A phenylalanine, second from the end of the chain, marked one edge of the binding site on DNA-directed RNA polymerase subunit Rpo11 from Candidatus Parvarchaeota. From this aromatic ring, a largely hydrophobic surface ran along a helix to a pocket formed between helices and strands.

Target sequence: MMEIKVLEKEDSSIKFRVQGGTQSVLNLIKEEADSFDNVTFAGFVMEHPLEKSSIFVIKTDGKDAEKTLKKIIEKTESDLKEAKKELNALFK

Starting minibinder, 93 residues: SSELLKRFEKLEKKVGSIPKAVSRIVERIENDETLSVKFKLKQIERMHKILKSIGLLDDEIKEFIVEVLEKLKKKNPDGKKEIDAVIEFVLKN

Predicted structure:
């Protein structure tokens, strides 16, 4: 079962723990964050390699960290939806 | 927060559905004898590009694609040159 706990939430920084998720999703969000010009840092570290517990941090140059995180996640969802649609269309 | 959890769960579900889509493509490539080797290779290259574009193409997936191509080559020896070119492309990209 996946759990998320917000550890710190400030205007230009948001830090949260993800328990029970996959590194694939965390990597996707990190990579999407790189396309956002207002993101000054995006990254995560595994607390315990065997327990699927990671801490993710996003920092922005403005007072928009939470809003930016939401936009990053929305873009990631949209990109995955398009990719799945394209994969399903390869044979019709 | 509860909203963030919902969105991450949705992302995990979407990412988890990609292997099923890949498996369906591979099944068609391996089993559909009505499709030409050239067409099958084109679909493999397109699948590779899609997976790479969303950051889901890792070494394990590349190795799986190469295994599919090796099976295709065994069944279609006349296409060896074309198939080997795609294997090299997958390994380089």
């Amino acid at each position: 079962m996946m759990e998320i706990k917000v550890l710190e939430k400030e205007d230009s920084s948001i830090k949260f723990r993800v328990q029970g998720g996959t590194q694939s999703v965390l990597n996707l969000i990190k990579e999407e964050a790189d396309s956002f010009d207002n993101v000054t840092f995006a990254g995560f570290v595994m607390e315990h390699p065997l327990e699927k517990s990671s801490i993710f941090v996003i920092k922005t140059d403005g007072k928009d960290a939470e809003k930016t995180l939401k936009k990053i996640i929305e873009k990631t969802e949209s990109d995955l939806k398009e990719a799945k649609k394209e994969l399903n269309a390869l044979f019709k | 927060s509860s909203e963030l959890l919902k969105r991450f769960e949705k992302l995990e579900k979407k990412v988890g559905s990609i292997p099923k889509a890949v498996s369906r493509i591979v099944e068609r490539i391996e089993n559909d004898e009505t499709l030409s080797v050239k067409f099958k290779l084109k679909q493999i290259e397109r699948m590779h590009k899609i997976l790479k574009s969303i950051g889901l193409l890792d070494d394990e997936i590349k190795e799986f694609i190469v295994e599919v191509l090796e099976k295709l080559k065994k069944k279609n020896p006349d296409g060896k040159k074309e198939i080997d070119a795609v294997i090299e492309f997958v390994l380089k990209n």

The binder's first helix lay along this surface. Its Phe8 occupied the pocket, its Glu12 hydrogen-bonded to target Thr22, and its Arg7 formed salt bridges with target Glu74 and Glu77. The far end of that helix, a loop and the second helix gathered around the target's phenylalanine, Phe91.

All structures and effects on binding came from computer modelling, not from measurement. Each mutant was made from, and compared with, the best design so far, called the incumbent.

## Mutant 1: positions 5 and 9

Leu5Ile/Glu9Ile was expected to be a much weaker binder than the starting design. In the first helix, Leu5 had covered target Met2, Glu3 and Ile4, whereas isoleucine reached only Ile4. Position 9 left target Met2, and binder Leu4 lost target Ile4 and Phe16. The two β-branched side chains may have fitted poorly against the target's strand.

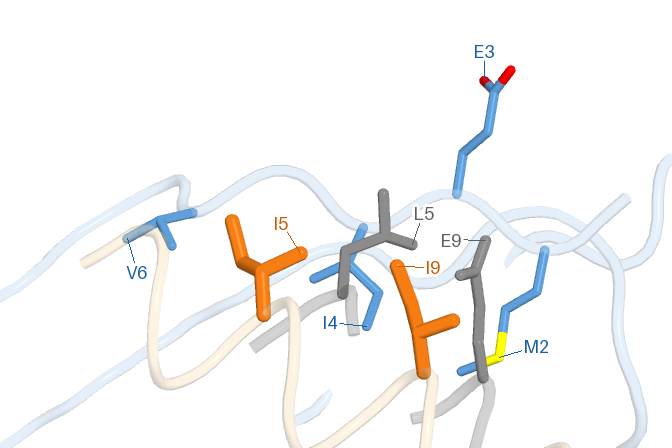
Leu5Ile/Glu9Ile is shown with old side chains in gray, new ones in orange, and target Met2, Glu3, Ile4 and Val6 in blue. Each close-up shows one of several predicted models, with close polar atoms joined by dashes; the discussion ignores those that don't recur across predictions.

## Mutant 2: positions 8 and 25

Predicted affinity was lower for Phe8Ile/Ile25Val. Isoleucine remained in the pocket but no longer reached target Val18, Val25 or Leu26, while the shorter side chain at binder position 25 gave up target Leu87. Both substitutions removed hydrophobic bulk, so either could have been responsible.

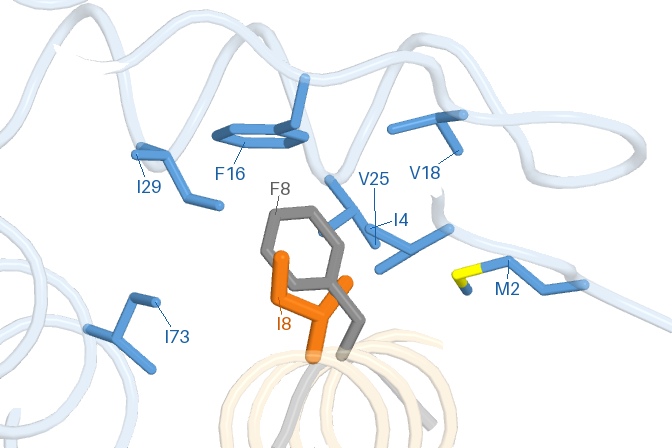
Phe8Ile is shown among target residues including Phe16, Val18, Val25 and Ile73.

## Mutant 3: positions 11 and 28

Leu11Glu/Arg28Glu produced a large predicted loss, and the binder could not be placed reliably on the target. Leu11 had rested against target Val25, Ile29, Thr76 and Glu77, and Arg28 against target Phe91. Burying a carboxylate at position 11 was a plausible cause, since stripping water from a charge is costly.

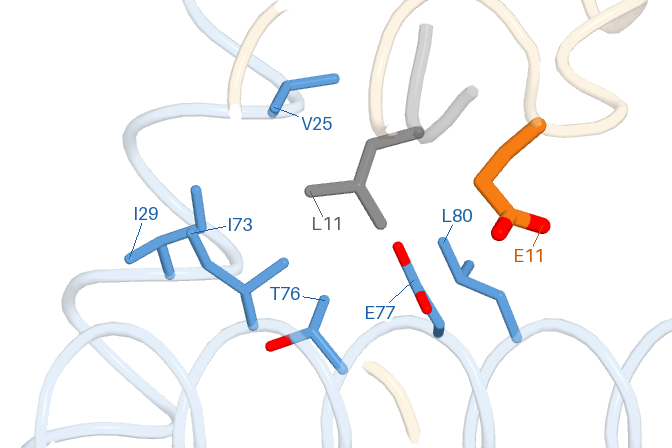
Leu11Glu is overlaid on the incumbent's pose, near target Val25, Ile29, Thr76 and Glu77.

## Mutant 4: positions 11 and 54

Leu11Tyr/Ile54Val was predicted to diminish binding sharply. Tyrosine kept the leucine's partners and added target Leu28 and Leu80, and Val54 in the second helix added target Asp79 and Leu80. However, binder Glu12 lost a hydrogen bond to target Thr22. The larger ring may have displaced the helix, gaining contacts at the expense of fit.

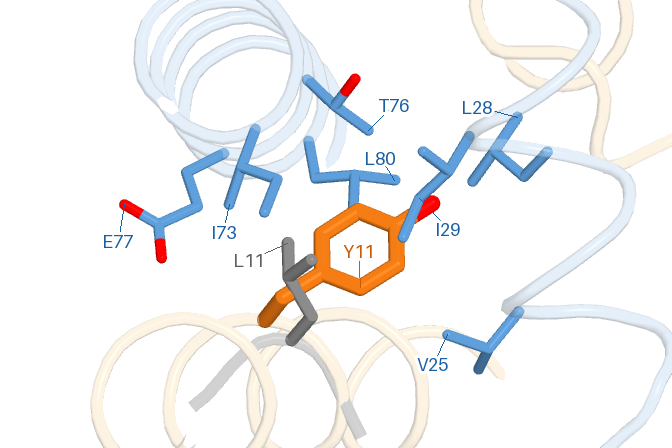
Leu11Tyr is shown with target Val25, Leu28, Ile29 and Leu80.

## Mutant 5: positions 8 and 25

The pair Phe8Met/Ile25Leu was expected to reduce affinity. Leucine preserved the contacts of binder position 25, but methionine lost target Phe16, Val18, Leu26 and Ile73. This suggested that a flexible chain filled the pocket less well than a ring, although the substitution was not tested alone.

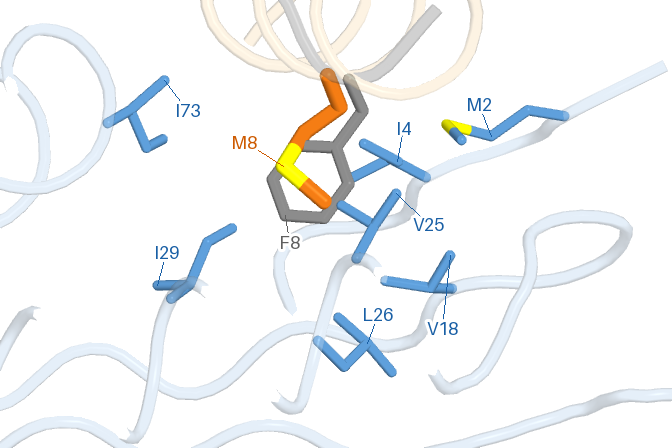
Phe8Met is shown among target Met2, Ile4, Val18, Leu26 and Ile73.

## Mutant 6: positions 4 and 28

With Leu4Phe/Arg28Met, predicted affinity was far lower. The new ring reached target Leu69 and Ile73, while binder Phe8 lost its own contact with Ile73, as though the rings competed for space. Met28 still touched target Phe91, but binder Ile25 and Ile29 no longer did. Both ends of the interface were thus disturbed.

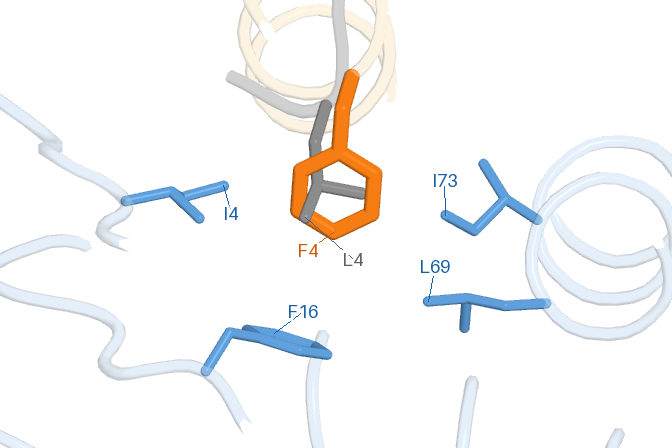
Leu4Phe is shown beside target Ile4, Phe16, Leu69 and Ile73.

## Mutant 7: positions 12 and 24

Glu12Asp/Arg24Tyr was expected to be a far weaker binder. Aspartate, one methylene shorter, kept the hydrogen bonds to target Thr22 but ceased to pack against that residue and Gly21. Arg24 had only grazed target Asn88, and tyrosine found no lasting partner. Binder Phe8 also lost target Ile73, so the helix may have shifted to accommodate the shorter acid.

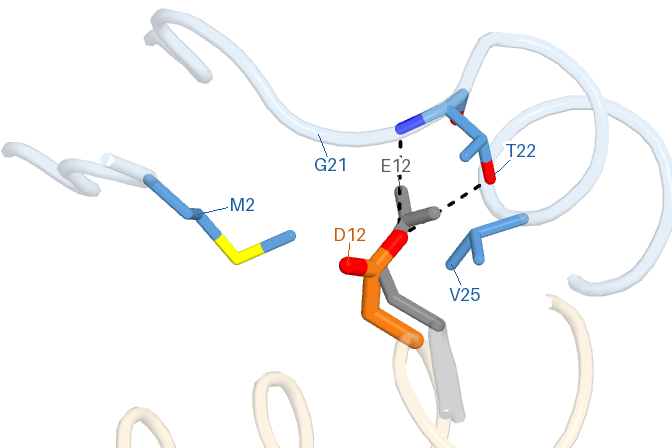
Glu12Asp is shown with target Met2, Gly21, Thr22 and Val25.

## Mutant 8: positions 14 and 53

Lys14Arg/Ser53Ala gave a predicted gain and replaced the starting design as the incumbent. Midway along the first helix, lysine had touched only target Leu80, whereas arginine also lay against Glu77 and Lys81. Position 53 had no steady target contact before or after. Broader packing at position 14 may have helped, as may alanine's preference for helices.

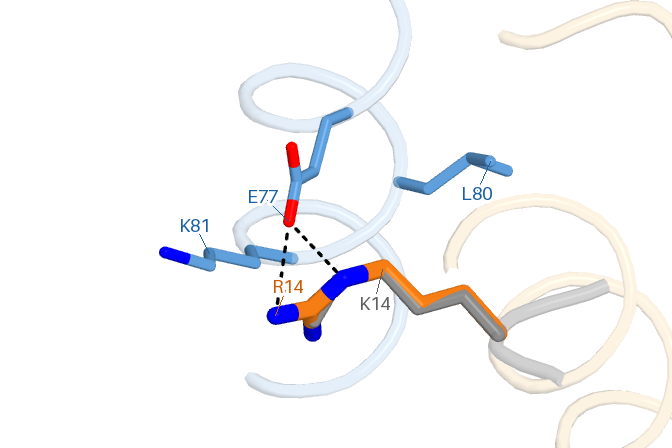
Lys14Arg is shown beside target Glu77, Leu80 and Lys81.

## Mutant 9: positions 8 and 9

On the new incumbent, Phe8Ile/Glu9Ile was expected to reduce affinity greatly. Ile8 lost target Val18, Val25, Leu26 and Ile29, Ile9 merely brushed target Met2, and binder Glu12 lost a hydrogen bond to target Thr22. As in mutants 2 and 5, the result was consistent with an underfilled pocket.

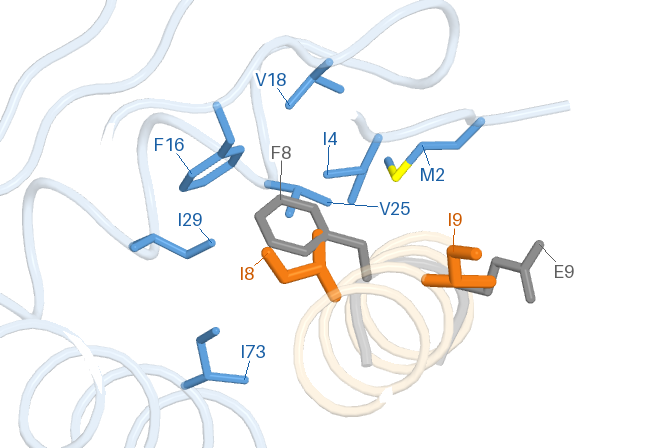
Phe8Ile/Glu9Ile is shown with target Met2, Phe16, Val18, Val25 and Ile29.

## Mutant 10: positions 12 and 50

Glu12Gln/Ile50Phe brought a large predicted loss. Glutamine exchanged the hydrogen bonds to target Thr22 for one to the Gly20 backbone and packed only against Met2. An amide can donate hydrogen bonds but accepts them less strongly than a carboxylate, which may explain the switch. In the second helix, Phe50 lacked the isoleucine's contact with target Glu86, another possible cost.

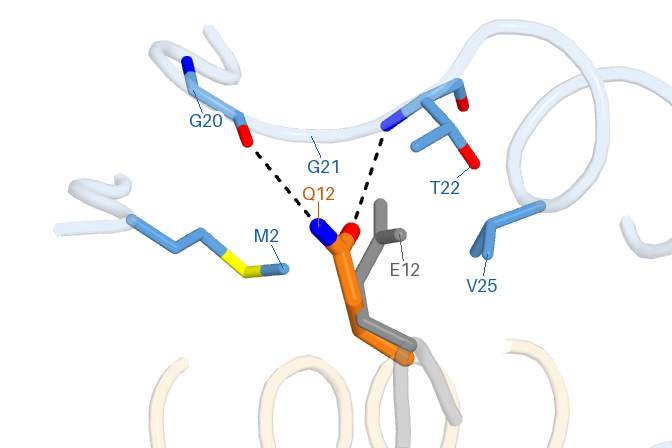
Glu12Gln is shown near target Met2, Gly20, Gly21 and Thr22.

## Mutant 11: positions 9 and 47

Glu9Arg/Met47Leu was predicted to diminish binding. Arginine replaced packing against target Met2 with a hydrogen bond to its backbone. Met47 had rested on target Leu87, whereas leucine only skimmed Leu87 and Leu90. The new polar contact apparently did not repay the lost packing.

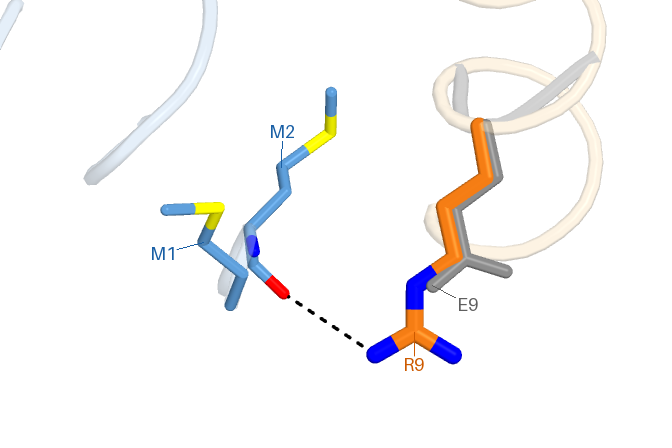
Glu9Arg is shown beside target Met1 and Met2.

## Mutant 12: positions 14 and 54

For Arg14Trp/Ile54Leu, predicted affinity was much lower. Tryptophan retained target Leu80 and Lys81 but traded Glu77 for Lys84, while Leu54 added target Leu80 to its contact with Ala83. Departure from Glu77 or crowding around Leu80 may have mattered, but the contacts did not explain so large an effect.

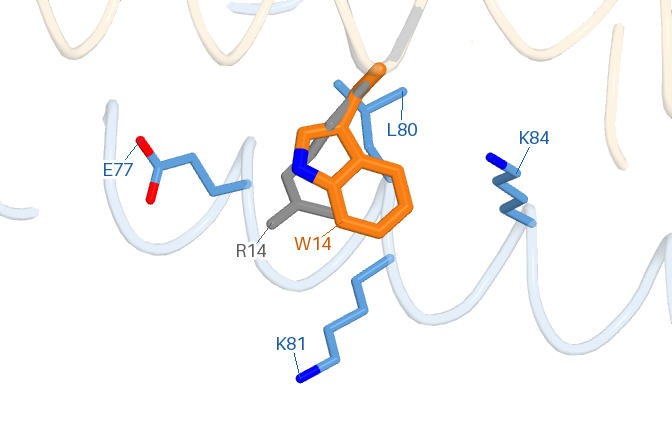
Arg14Trp is shown with target Glu77, Leu80, Lys81 and Lys84.

## Mutant 13: positions 14 and 17

Arg14Asn/Ser17Arg was expected to be a weaker binder. The short, polar asparagine reached only target Leu80, giving up Glu77 and Lys81. Ser17 had hydrogen-bonded to target Lys84, and arginine instead put a positive charge beside that lysine. Reduced packing and repulsion were both reasonable explanations.

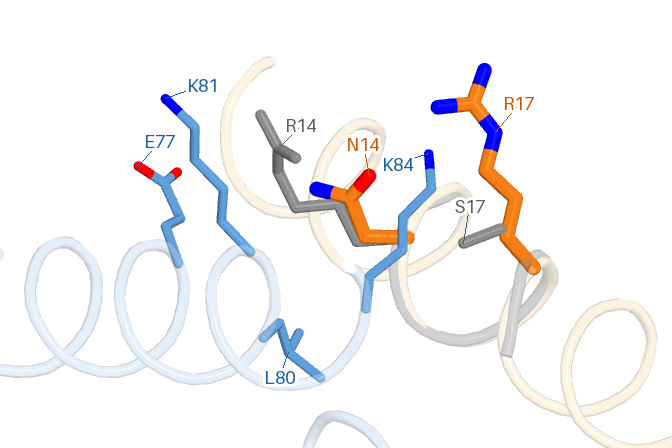
Arg14Asn/Ser17Arg is shown opposite target Glu77, Leu80, Lys81 and Lys84.

## Mutant 14: positions 10 and 14

Lys10Ile/Arg14Leu was predicted to boost binding and became the incumbent, with Ala53 retained. Ile10 packed against target Glu77, which lysine had scarcely reached, and Leu14 matched the arginine's contacts with target Glu77, Leu80 and Lys81. Glutamate and lysine carry their charges on hydrocarbon stems, which probably offered a suitable surface for these aliphatic side chains.

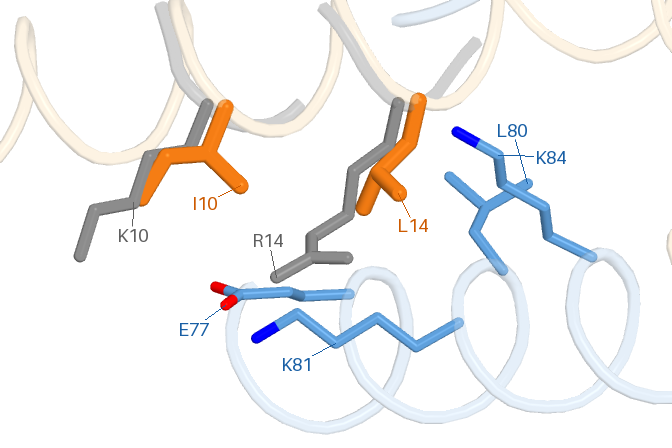
Lys10Ile/Arg14Leu is shown alongside target Glu77, Leu80, Lys81 and Lys84.

## Mutant 15: positions 28 and 46

Arg28Glu/Arg46Lys left predicted affinity about the same and was not adopted. Positions 28 and 46 still touched target Phe91 and Leu90, respectively, and binder Arg24 gained hydrogen bonds to the target backbone at Leu87 and Leu90. Tolerance of Arg28Glu here pointed to Leu11Glu as the likelier cause of the predicted loss in mutant 3.

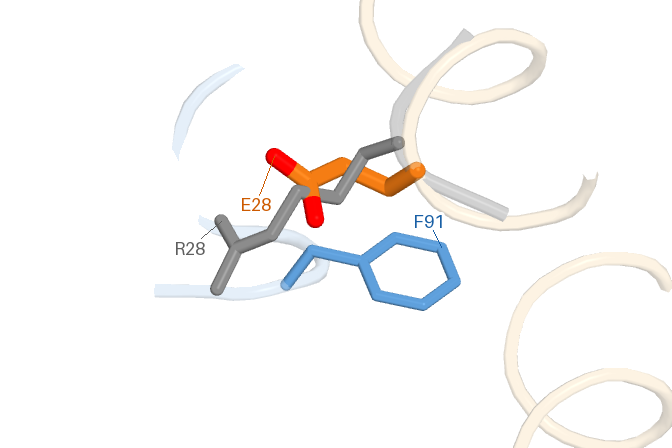
Arg28Glu is shown next to target Phe91.

## Mutant 16: positions 14 and 39

Leu14Arg/Phe39Lys was expected to reduce affinity. The restored arginine touched only target Leu80, without the reach to Glu77 and Lys81 seen in mutant 8, so its placement seemed to depend on the surrounding sequence. In the second helix, Lys39 lost the aromatic contact that phenylalanine had made with target Phe91.

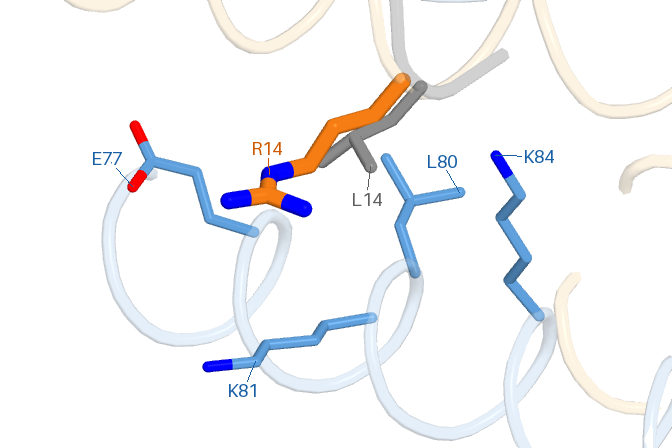
Leu14Arg is shown with target Glu77, Leu80, Lys81 and Lys84.

## Mutant 17: positions 11 and 35

Leu11Ile/Leu35Pro was predicted to have little effect on binding, and the incumbent stood. Ile11 exchanged target Ile29 for Leu80, while proline kept the loop's contact with target Phe91. Binder Phe8 lost target Val25 and Leu26, but binder Leu4 and Leu5 gained target Leu69 and Glu3, respectively, perhaps in compensation.

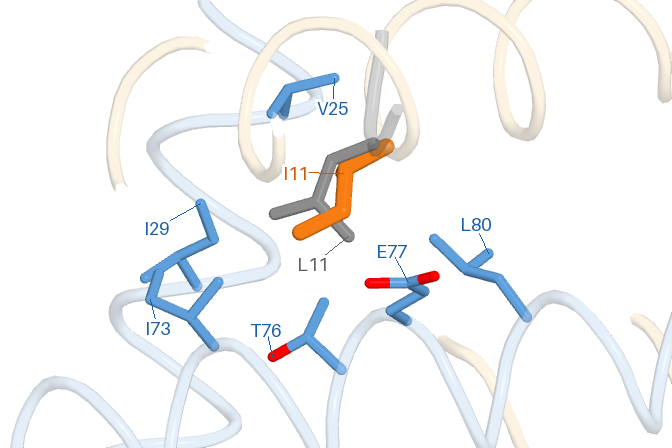
Leu11Ile is shown among target Val25, Ile29, Thr76, Glu77 and Leu80.

## Mutant 18: positions 11 and 46

Leu11Ile/Arg46Lys gave no clear predicted gain or loss and was not carried forward. Ile11 again traded target Ile29 for Leu80, with the same shifts at binder positions 4, 5 and 8, and Lys46 stayed on target Leu90. Each substitution had now appeared in two neutral pairs, suggesting that both were tolerated.

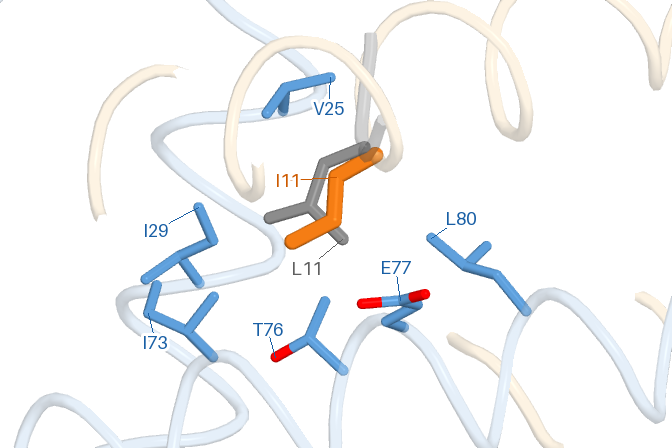
Leu11Ile is shown facing target Val25, Ile29, Ile73 and Leu80.

## The resulting design

The best design overall was mutant 14, which differed from the start by Lys10Ile/Lys14Leu/Ser53Ala. Its interface was modelled with confidence, and it was expected to be a stronger binder than the starting design.

Final sequence: SSELLKRFEILEKLVGSIPKAVSRIVERIENDETLSVKFKLKQIERMHKILKAIGLLDDEIKEFIVEVLEKLKKKNPDGKKEIDAVIEFVLKN

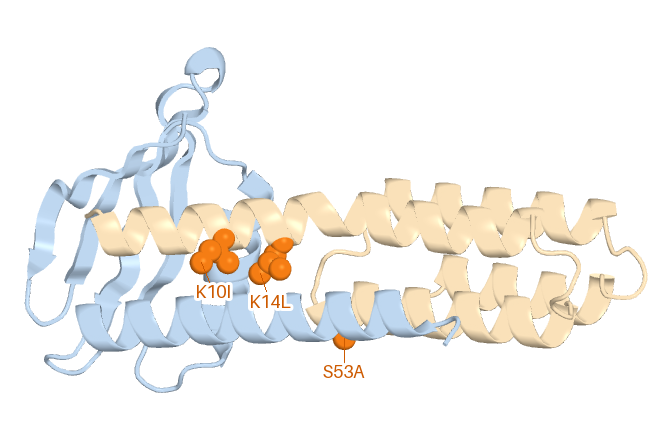
The final complex is shown with the target in pale blue, the binder in pale orange, and the Lys10Ile/Lys14Leu/Ser53Ala side chains as orange spheres.

Because substitutions came in pairs, the preferences of single positions remained inferences. The predictions favored a first helix anchored by phenylalanine at position 8, leucine or isoleucine at 11, and glutamate at 12 to bond with target Thr22. They also favored keeping leucines at 4 and 5 and placing medium-sized aliphatic residues at 10 and 14, against the target helix bearing Glu77, Leu80 and Lys81. At the other end, they supported retaining binder Ile25, Phe39, Met47 and Ile50 as a hydrophobic cover for target Leu87, Leu90 and Phe91, while binder positions 28, 35 and 46 allowed some variation.

The changes to avoid, on these predictions, were a smaller side chain at binder position 8, a charge at 11, a shortened or neutralized acid at 12, and a positive charge facing target Lys84. New aromatic rings at binder positions 4, 11, 14 and 50 all accompanied large predicted losses, even when they touched more of the target.